# Designing a minibinder for YqjC

The target is the periplasmic protein YqjC from Enterobacterales.

Target sequence: MTFKKTVLLAVTVASLGMMSAAANAAAVTCASKQQSIEEQIQYAQQHNNTHRVAGLQKALSEVKSNCTEAGLRADLQKDVKEKQQKVAERQQELSEAQQTGKTDKISKKEKKLVEAQDELKEAQQALGQ

Starting binder: SEEEIISAILIIMQTITQIIIEIIEERIRRLRRRGGGRRSRRIIRRLEKILSKLKKLYQELIVIHYVNFQ

Co-folded model of the target and the binder:
């Protein structure tokens, strides 16, 4: 991969990291999705990435046309419920591993539970809980 | 998590598609600078059709990522 293409990949990954942090920090609403896309448009414009600007403008139009706060809240509530079920499942798996006394099995299930708990926390933050 | 993997795949696809678009645009620019006859115009026309499809794909990948997966 040439130098210019390697730099493009690094910029893309950094942009994703910034969006993920912002999305995880605040409640997700139709307005916040629009704001996030608008910020990404400004970033792409500053870097003369005209093809990306065009794609982001299309994404903004789709959000403006199709996003409703009620529909988004319902989707986010469903996601929270699914993550709650996953945590309960991981808790049961850890309990079963603890009954075996096998340290490696217990450690693996503990890691899976923490991952599920983090996913639940992120879903709750998106909903505003 | 599954969502993180899907998001990473979408970013990779966006990046690859954009690189291919830029390569094709540069090839068209080189062909136009040289000024050719009928063959060059035919090649440019084919490349422009491919470019149009790739630009549509690129935009759809961005829409899917930002609208559906964030």
């Amino acid at each position: 991969m040439t130098f210019k293409k390697t730099v493009l990949l690094a910029v893309t990954v950094a942009s994703l990291g910034m969006m993920s942090a912002a999305a995880n920090a605040a409640a997700v609403t139709c307005a916040s999705k629009q704001q996030s896309i608008e910020e990404q448009i400004q970033y792409a414009q500053q870097h003369n990435n005209t093809h990306r600007v065009a794609g982001l403008q299309k994404a903004l139009s789709e959000v403006k046309s199709n996003c409703t706060e009620a529909g988004l809240r319902a989707d986010l509530q469903k996601d929270v419920k699914e993550k709650q079920q996953k945590v309960a499942e991981r808790q049961q798996e850890l309990s079963e591993a603890q009954q075996t006394g096998k340290t490696d099995k217990i450690s693996k299930k503990e890691k899976k539970l923490v991952e599920a708990q983090d996913e639940l926390k992120e879903a709750q933050q998106a909903l505003g809980q | 998590s599954e969502e993180e993997i899907i998001s990473a795949i979408l970013i990779i696809m966006q990046t690859i598609t954009q690189i291919i678009i830029e390569i094709i645009e540069e090839r068209i620019r080189r062909l136009r600078r040289r000024g050719g006859g009928r063959r060059s115009r035919r090649i440019i026309r084919r490349l422009e059709k491919i470019l149009s499809k790739l630009k549509k794909l690129y935009q759809e990948l961005i829409v899917i990522h930002y609208v559906n997966f964030q």

Every structure and outcome described here comes from computational prediction, not from measurement.

## Positions along the binder's two helices

Q: In round 1, how do H65N and Y66W affect binding strength?

A: Predicted binding strength decreases. The mutations put a small amide and a larger aromatic ring side by side in helix 2. Neither this variant nor the starting binder has a reliable placement on the target, so contacts cannot explain the loss. The starting binder remains the best design so far.

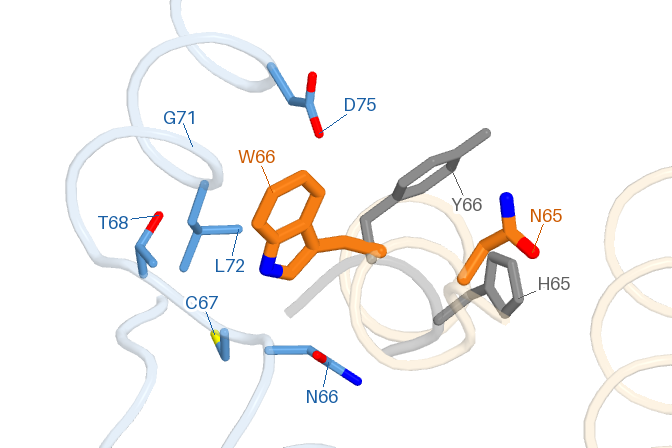
H65N and Y66W near target N66, C67, T68, G71, L72 and D75, with old side chains in gray, new ones in orange and target residues in blue. These views use one predicted model apiece and draw its polar contacts as dashes; the discussion ignores those that don't recur across predictions.

Q: In round 2, is binding impaired by E25I and I62S?

A: Yes, the prediction is that it suffers. Helix 1 trades an acid for a hydrophobic side chain, while helix 2 trades a hydrophobic one for a small hydroxyl. The binder's position stays uncertain, and neither mutation can be singled out.

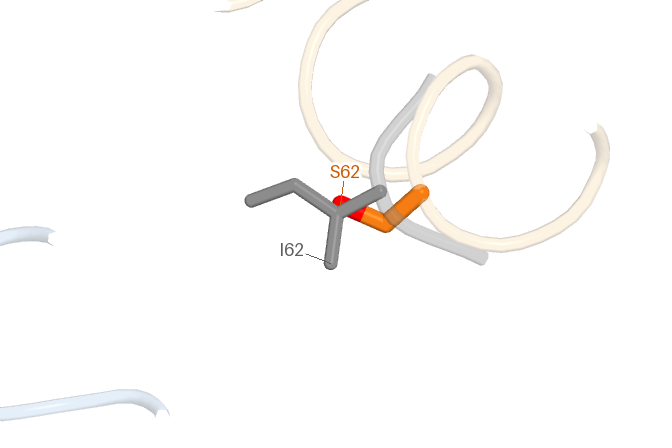
I62S, with no target residue near enough to draw.

Q: Would round 3's variant, E3D with E25Q, outcompete the best design so far?

A: No, it would be expected to lose. Both mutations are conservative changes in helix 1: position 3 gets shorter but stays negative, and position 25 loses its charge. There is still no dependable interface to interpret.

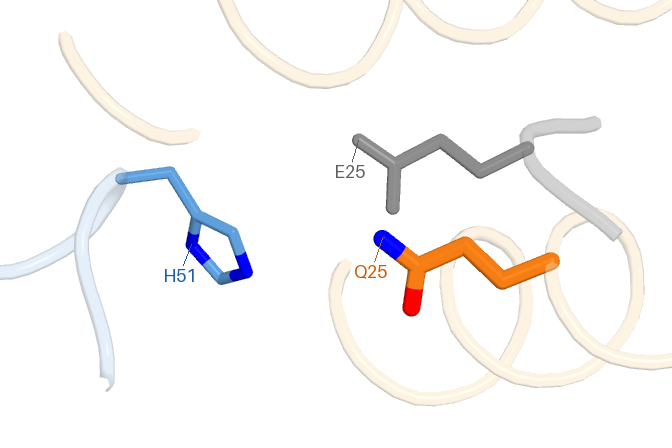
E25Q beside target H51.

Q: What's the binding verdict on Y58S and Y66R in round 4?

A: Unfavorable, with weaker predicted binding. Helix 2 gives up two aromatic rings for a small polar side chain and a long positive one. That removes surface that could be buried, but with no settled pose the cause remains open.

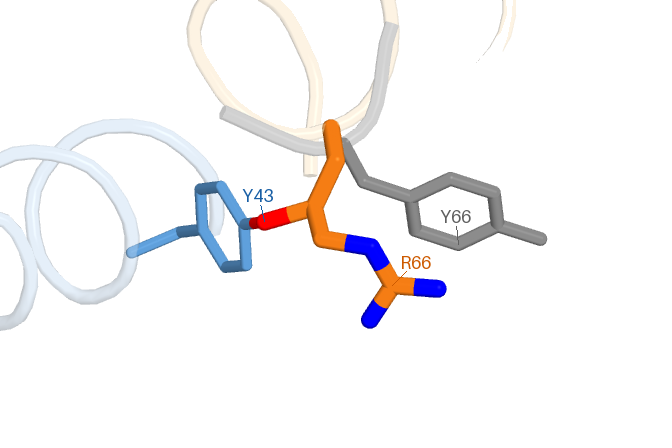
Y66R beside target Y43.

Q: Would ordering round 5's Y58M and V67A give me a better binder?

A: No, a worse one according to the prediction. Both helix 2 positions stay nonpolar, with a flexible chain replacing the ring at 58 and a lone methyl group at 67. Again the binder finds no convincing site.

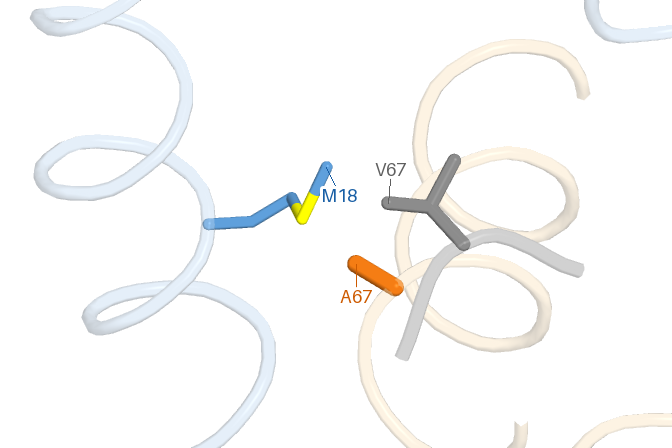
V67A beside target M18.

Q: If E22R goes in for round 6, is the complex more or less stable?

A: Less stable, as modelled. This reverses a charge in helix 1, but no trustworthy contact shows why the reversal hurts.

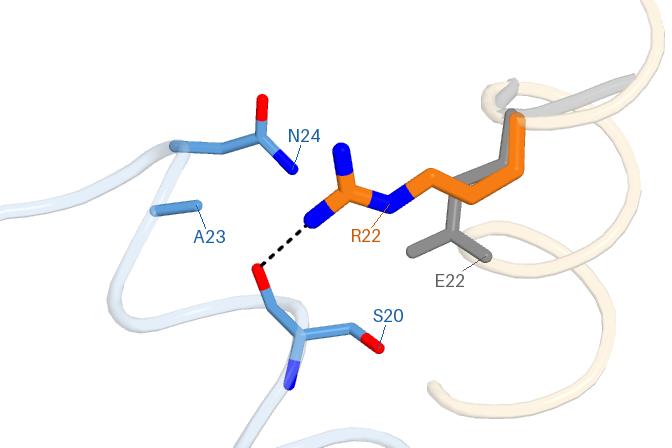
E22R near target S20, A23 and N24.

Q: What do E25F and Q59E do to binding strength in round 7?

A: Computed binding strength drops. An aromatic ring replaces an acid in helix 1, and an acid replaces an amide in helix 2. The docking remains unresolved. All three replacements tried for E25 have lost, though each came with a second mutation.

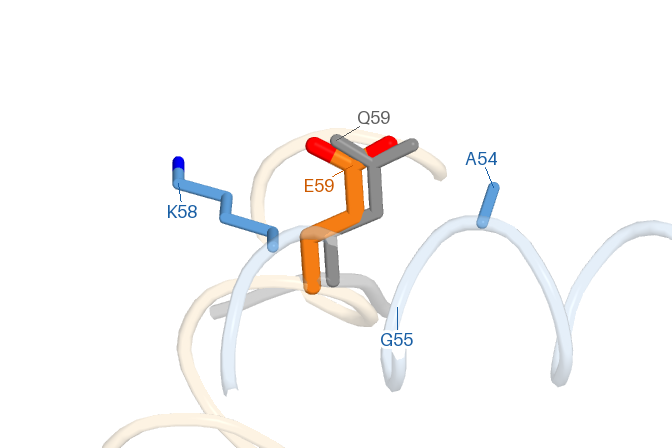
Q59E near target A54, G55 and K58.

Q: Does round 8's Q18K impair binding?

A: Yes, predicted binding is impaired. Lysine puts a positive charge where helix 1 had a neutral amide, and neither version has a clear partner on the target.

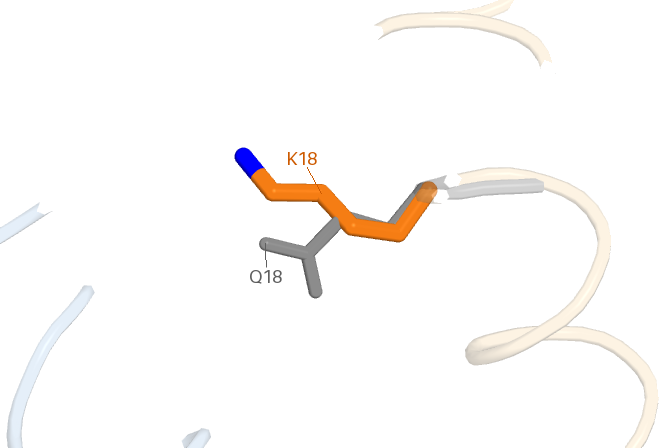
Q18K, with no target residue close enough to show.

Q: Would Y66R alone, in round 9, outcompete the best design so far?

A: No, it would plausibly lose. Separated from round 4's Y58S, this helix 2 mutation is unfavorable in its own right, although the uncertain pose offers no reason.

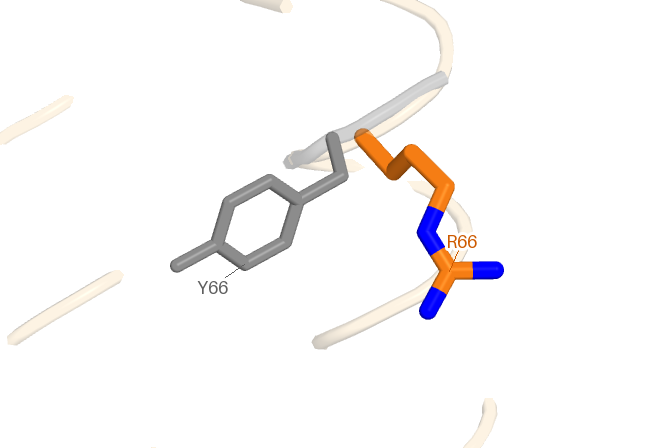
Y66R, with no target residue within drawing range.

Q: What's the verdict on Y58H and E60F in round 10?

A: Unfavorable: binding is expected to weaken. Helix 2 gets a smaller, more polar ring at 58 and a hydrophobic ring in place of an acid at 60. No reliable interface emerges, and the starting binder is still the best design so far.

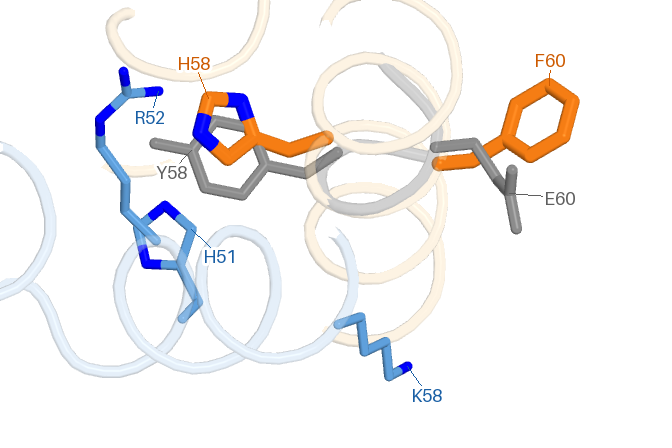
Y58H and E60F near target H51, R52 and K58.

## The tip of helix 1 and the middle of the interface

Q: Would ordering E4K, from round 11, give me a better binder?

A: Yes, a far better one by prediction. The binder now has a well-defined pose, in which K4, near the start of helix 1, forms a salt bridge with target E122. A glutamate in that spot would face a like charge, so the reversal probably turns repulsion into attraction. E4K is carried forward.

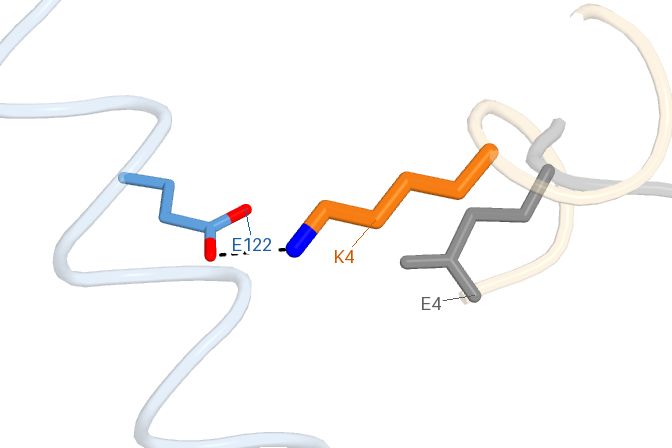
E4K beside target E122.

Q: With Q18H added in round 12, is the complex more or less stable?

A: It is modelled as less stable. Binder Q18, in helix 1, hydrogen bonds to N49 in a target loop. Histidine only grazes N49, and the pose shifts. Its rigid ring may be unable to reproduce the geometry of glutamine's flexible amide. Q18 stays.

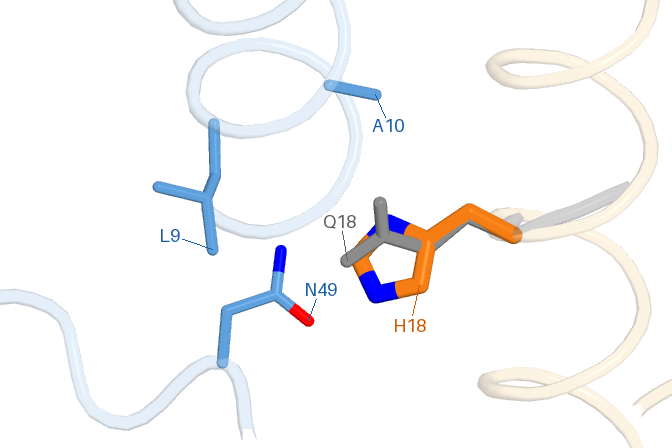
Q18H near target L9, A10 and N49.

Q: How does round 13's I62F affect binding strength?

A: Predicted binding strength falls sharply. Binder I62, in helix 2, nestles against target R52, G55 and L56, and with phenylalanine the pose is no longer reliable. Glycine lets a neighboring helix approach closely, so the larger ring probably does not fit. I62 stays.

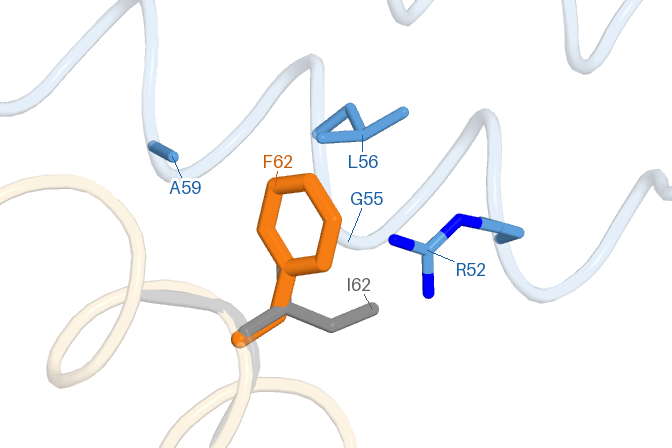
I62F, overlaid on the earlier pose, near target R52, G55, L56 and A59.

Q: Is binding impaired by Q18L in round 14?

A: Yes, severely in the prediction. Leucine is about the size of glutamine but cannot make its hydrogen bond to target N49, and the binder loses its defined placement. Together with Q18H, this suggests that a flexible polar amide suits the position in this design. The E4K variant remains the best design so far.

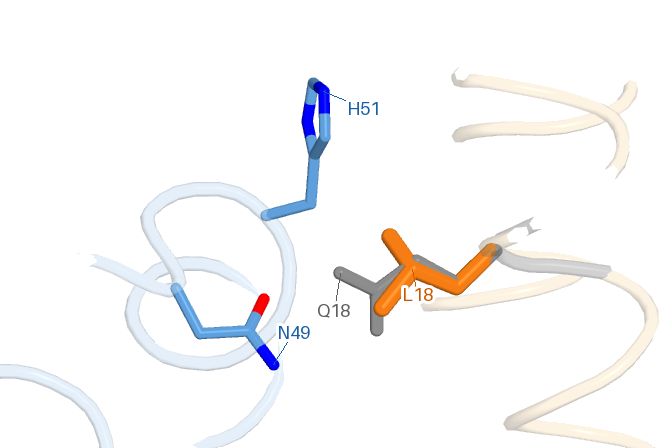
Q18L, overlaid on the earlier pose, near target N49 and H51.

## The flanks of the interface

Q: Would I23E with Y66V, in round 15, outcompete the best design so far?

A: Yes, it is predicted to win. In helix 1, I23 has no consistent target contact, whereas E23 lies against target K5 and forms a salt bridge with it. In helix 2, Y66 touches target I37, Q40 and L56 and hydrogen bonds to R52, while the smaller V66 touches I37 and A59. Binder Q70 also trades a backbone hydrogen bond with target K33 for a hydrogen bond to Q40.

The new charge pair and a compact hydrophobic fit could each help, but this round cannot separate them. Both mutations are carried forward.

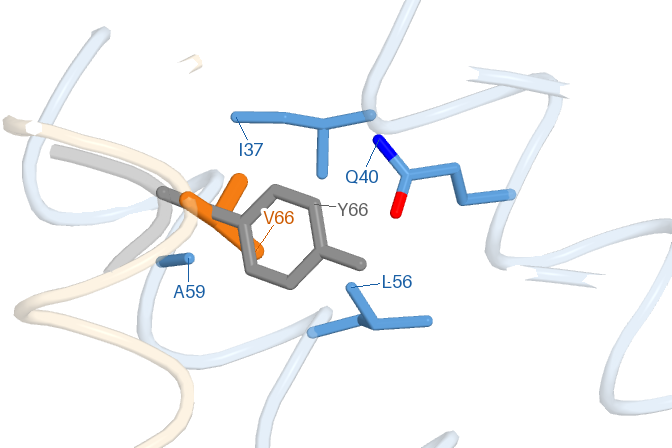
Y66V among target I37, Q40, L56 and A59.

Q: What's the binding verdict on E3K and K55I in round 16?

A: Favorable, with stronger predicted binding. E3, at the start of helix 1, sits near the like charge of target D79. K3 makes no lasting contact, so any benefit probably comes from removing repulsion. In helix 2, both K55 and I55 rest against target H51, but isoleucine offers the ring an uncharged surface.

Binder Q59 gains a hydrogen bond to the backbone of target H51 and a contact with A54. Meanwhile binder I21 loses touch with H51, and Q18 loses its hydrogen bond to N49, so that bond is apparently not essential here. The credit belongs to the pair, and both are kept.

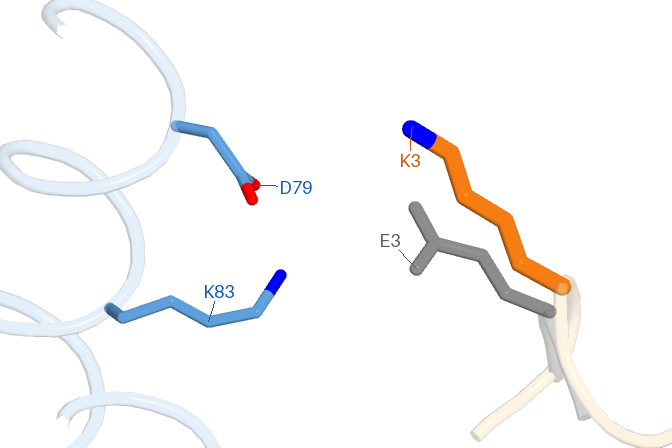
E3K near target D79 and K83.

## The core of the interface

Q: Would ordering round 17's V63A give me a better binder?

A: No, it is expected to be worse. Alanine at this helix 2 position still touches target K58 and A59, as valine does, but contacts disappear elsewhere. Binder Q14 loses its hydrogen bond to target R52, binder Y58 leaves R52, and binder I19 leaves target L9. Valine's extra bulk may help seat the whole binder, so V63 stays.

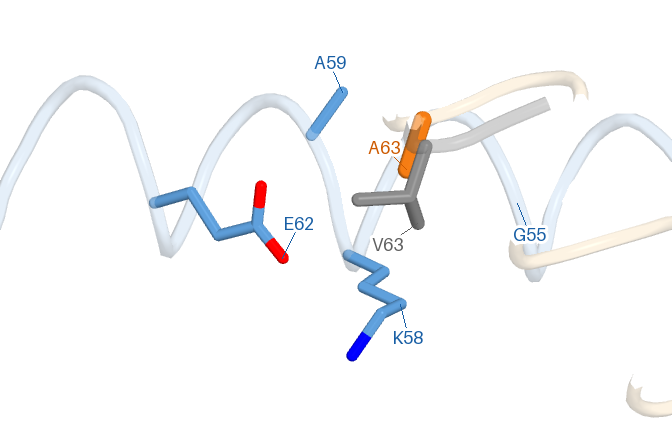
V63A near target G55, K58, A59 and E62.

Q: If Q14L and I19V go in for round 18, is the complex more or less stable?

A: About equally stable, as computed. In helix 1, position 14 exchanges a hydrogen bond to target R52 for hydrophobic contact with L16. V19 keeps the contact that I19 makes with target L9, and binder Q18 now touches T12. The gains and losses may cancel, and the pair is not carried forward.

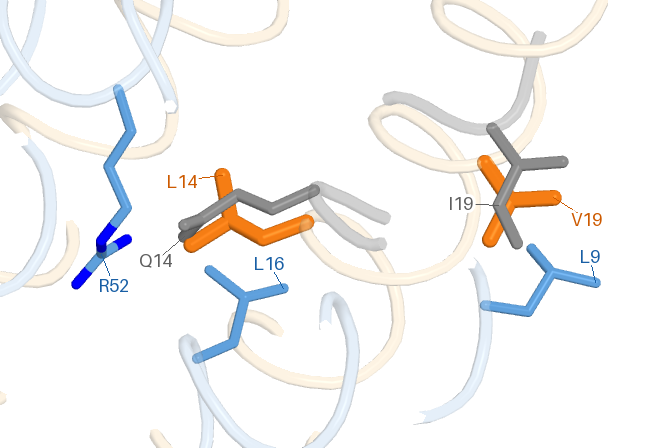
Q14L and I19V near target L9, L16 and R52.

## What YqjC wants from a binder

The best design overall comes from round 16 and carries E3K, E4K, I23E, K55I and Y66V. It has a well-defined modelled interface and is predicted to bind far better than the starting binder.

Final binder: SEKKIISAILIIMQTITQIIIEEIEERIRRLRRRGGGRRSRRIIRRLEKILSKLIKLYQELIVIHVVNFQ

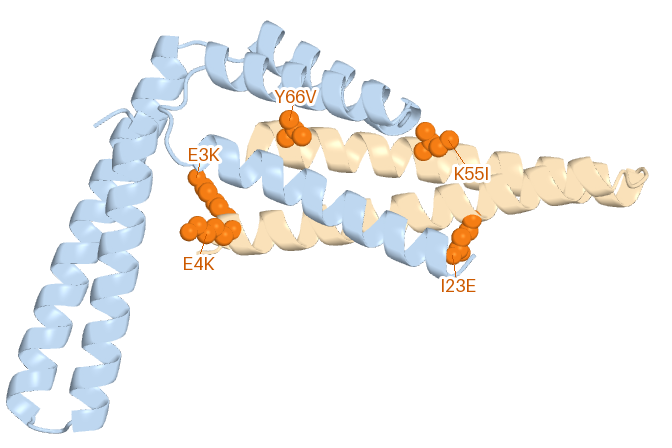
The whole final complex, with the target in pale blue, the binder in pale orange and the side chains that differ from the start as orange spheres.

On helix 1, the predictions favor matched charges. Lysine at binder position 4, facing target E122, is the clearest single gain. Glutamate at 23, facing K5, and the removal of the acid at 3, near D79, each belong to a winning pair. Between them, binder I11, I19 and E22 lie against target L16, L9 and L8, while Q14 and E25 hydrogen bond to R52 and H51.

On helix 2, the predictions favor medium-sized, branched hydrophobic side chains: I62 against target R52, G55 and L56, V63 against K58 and A59, and V66 against I37 and A59. Binder I55 and Y58 cover target H51, and V67 meets A59 and E62. Glutamines supply hydrogen bonds, from Q59 to target K58 and the H51 backbone, and from Q70 to Q40.

The predictions argue against an acid at binder position 4, a phenylalanine at 62 and an alanine at 63. They also prefer glutamine at 18 to histidine, leucine or lysine, although its bond to target N49 does not survive in the final design. Positions 14 and 19 look more forgiving, at least when changed together to leucine and valine.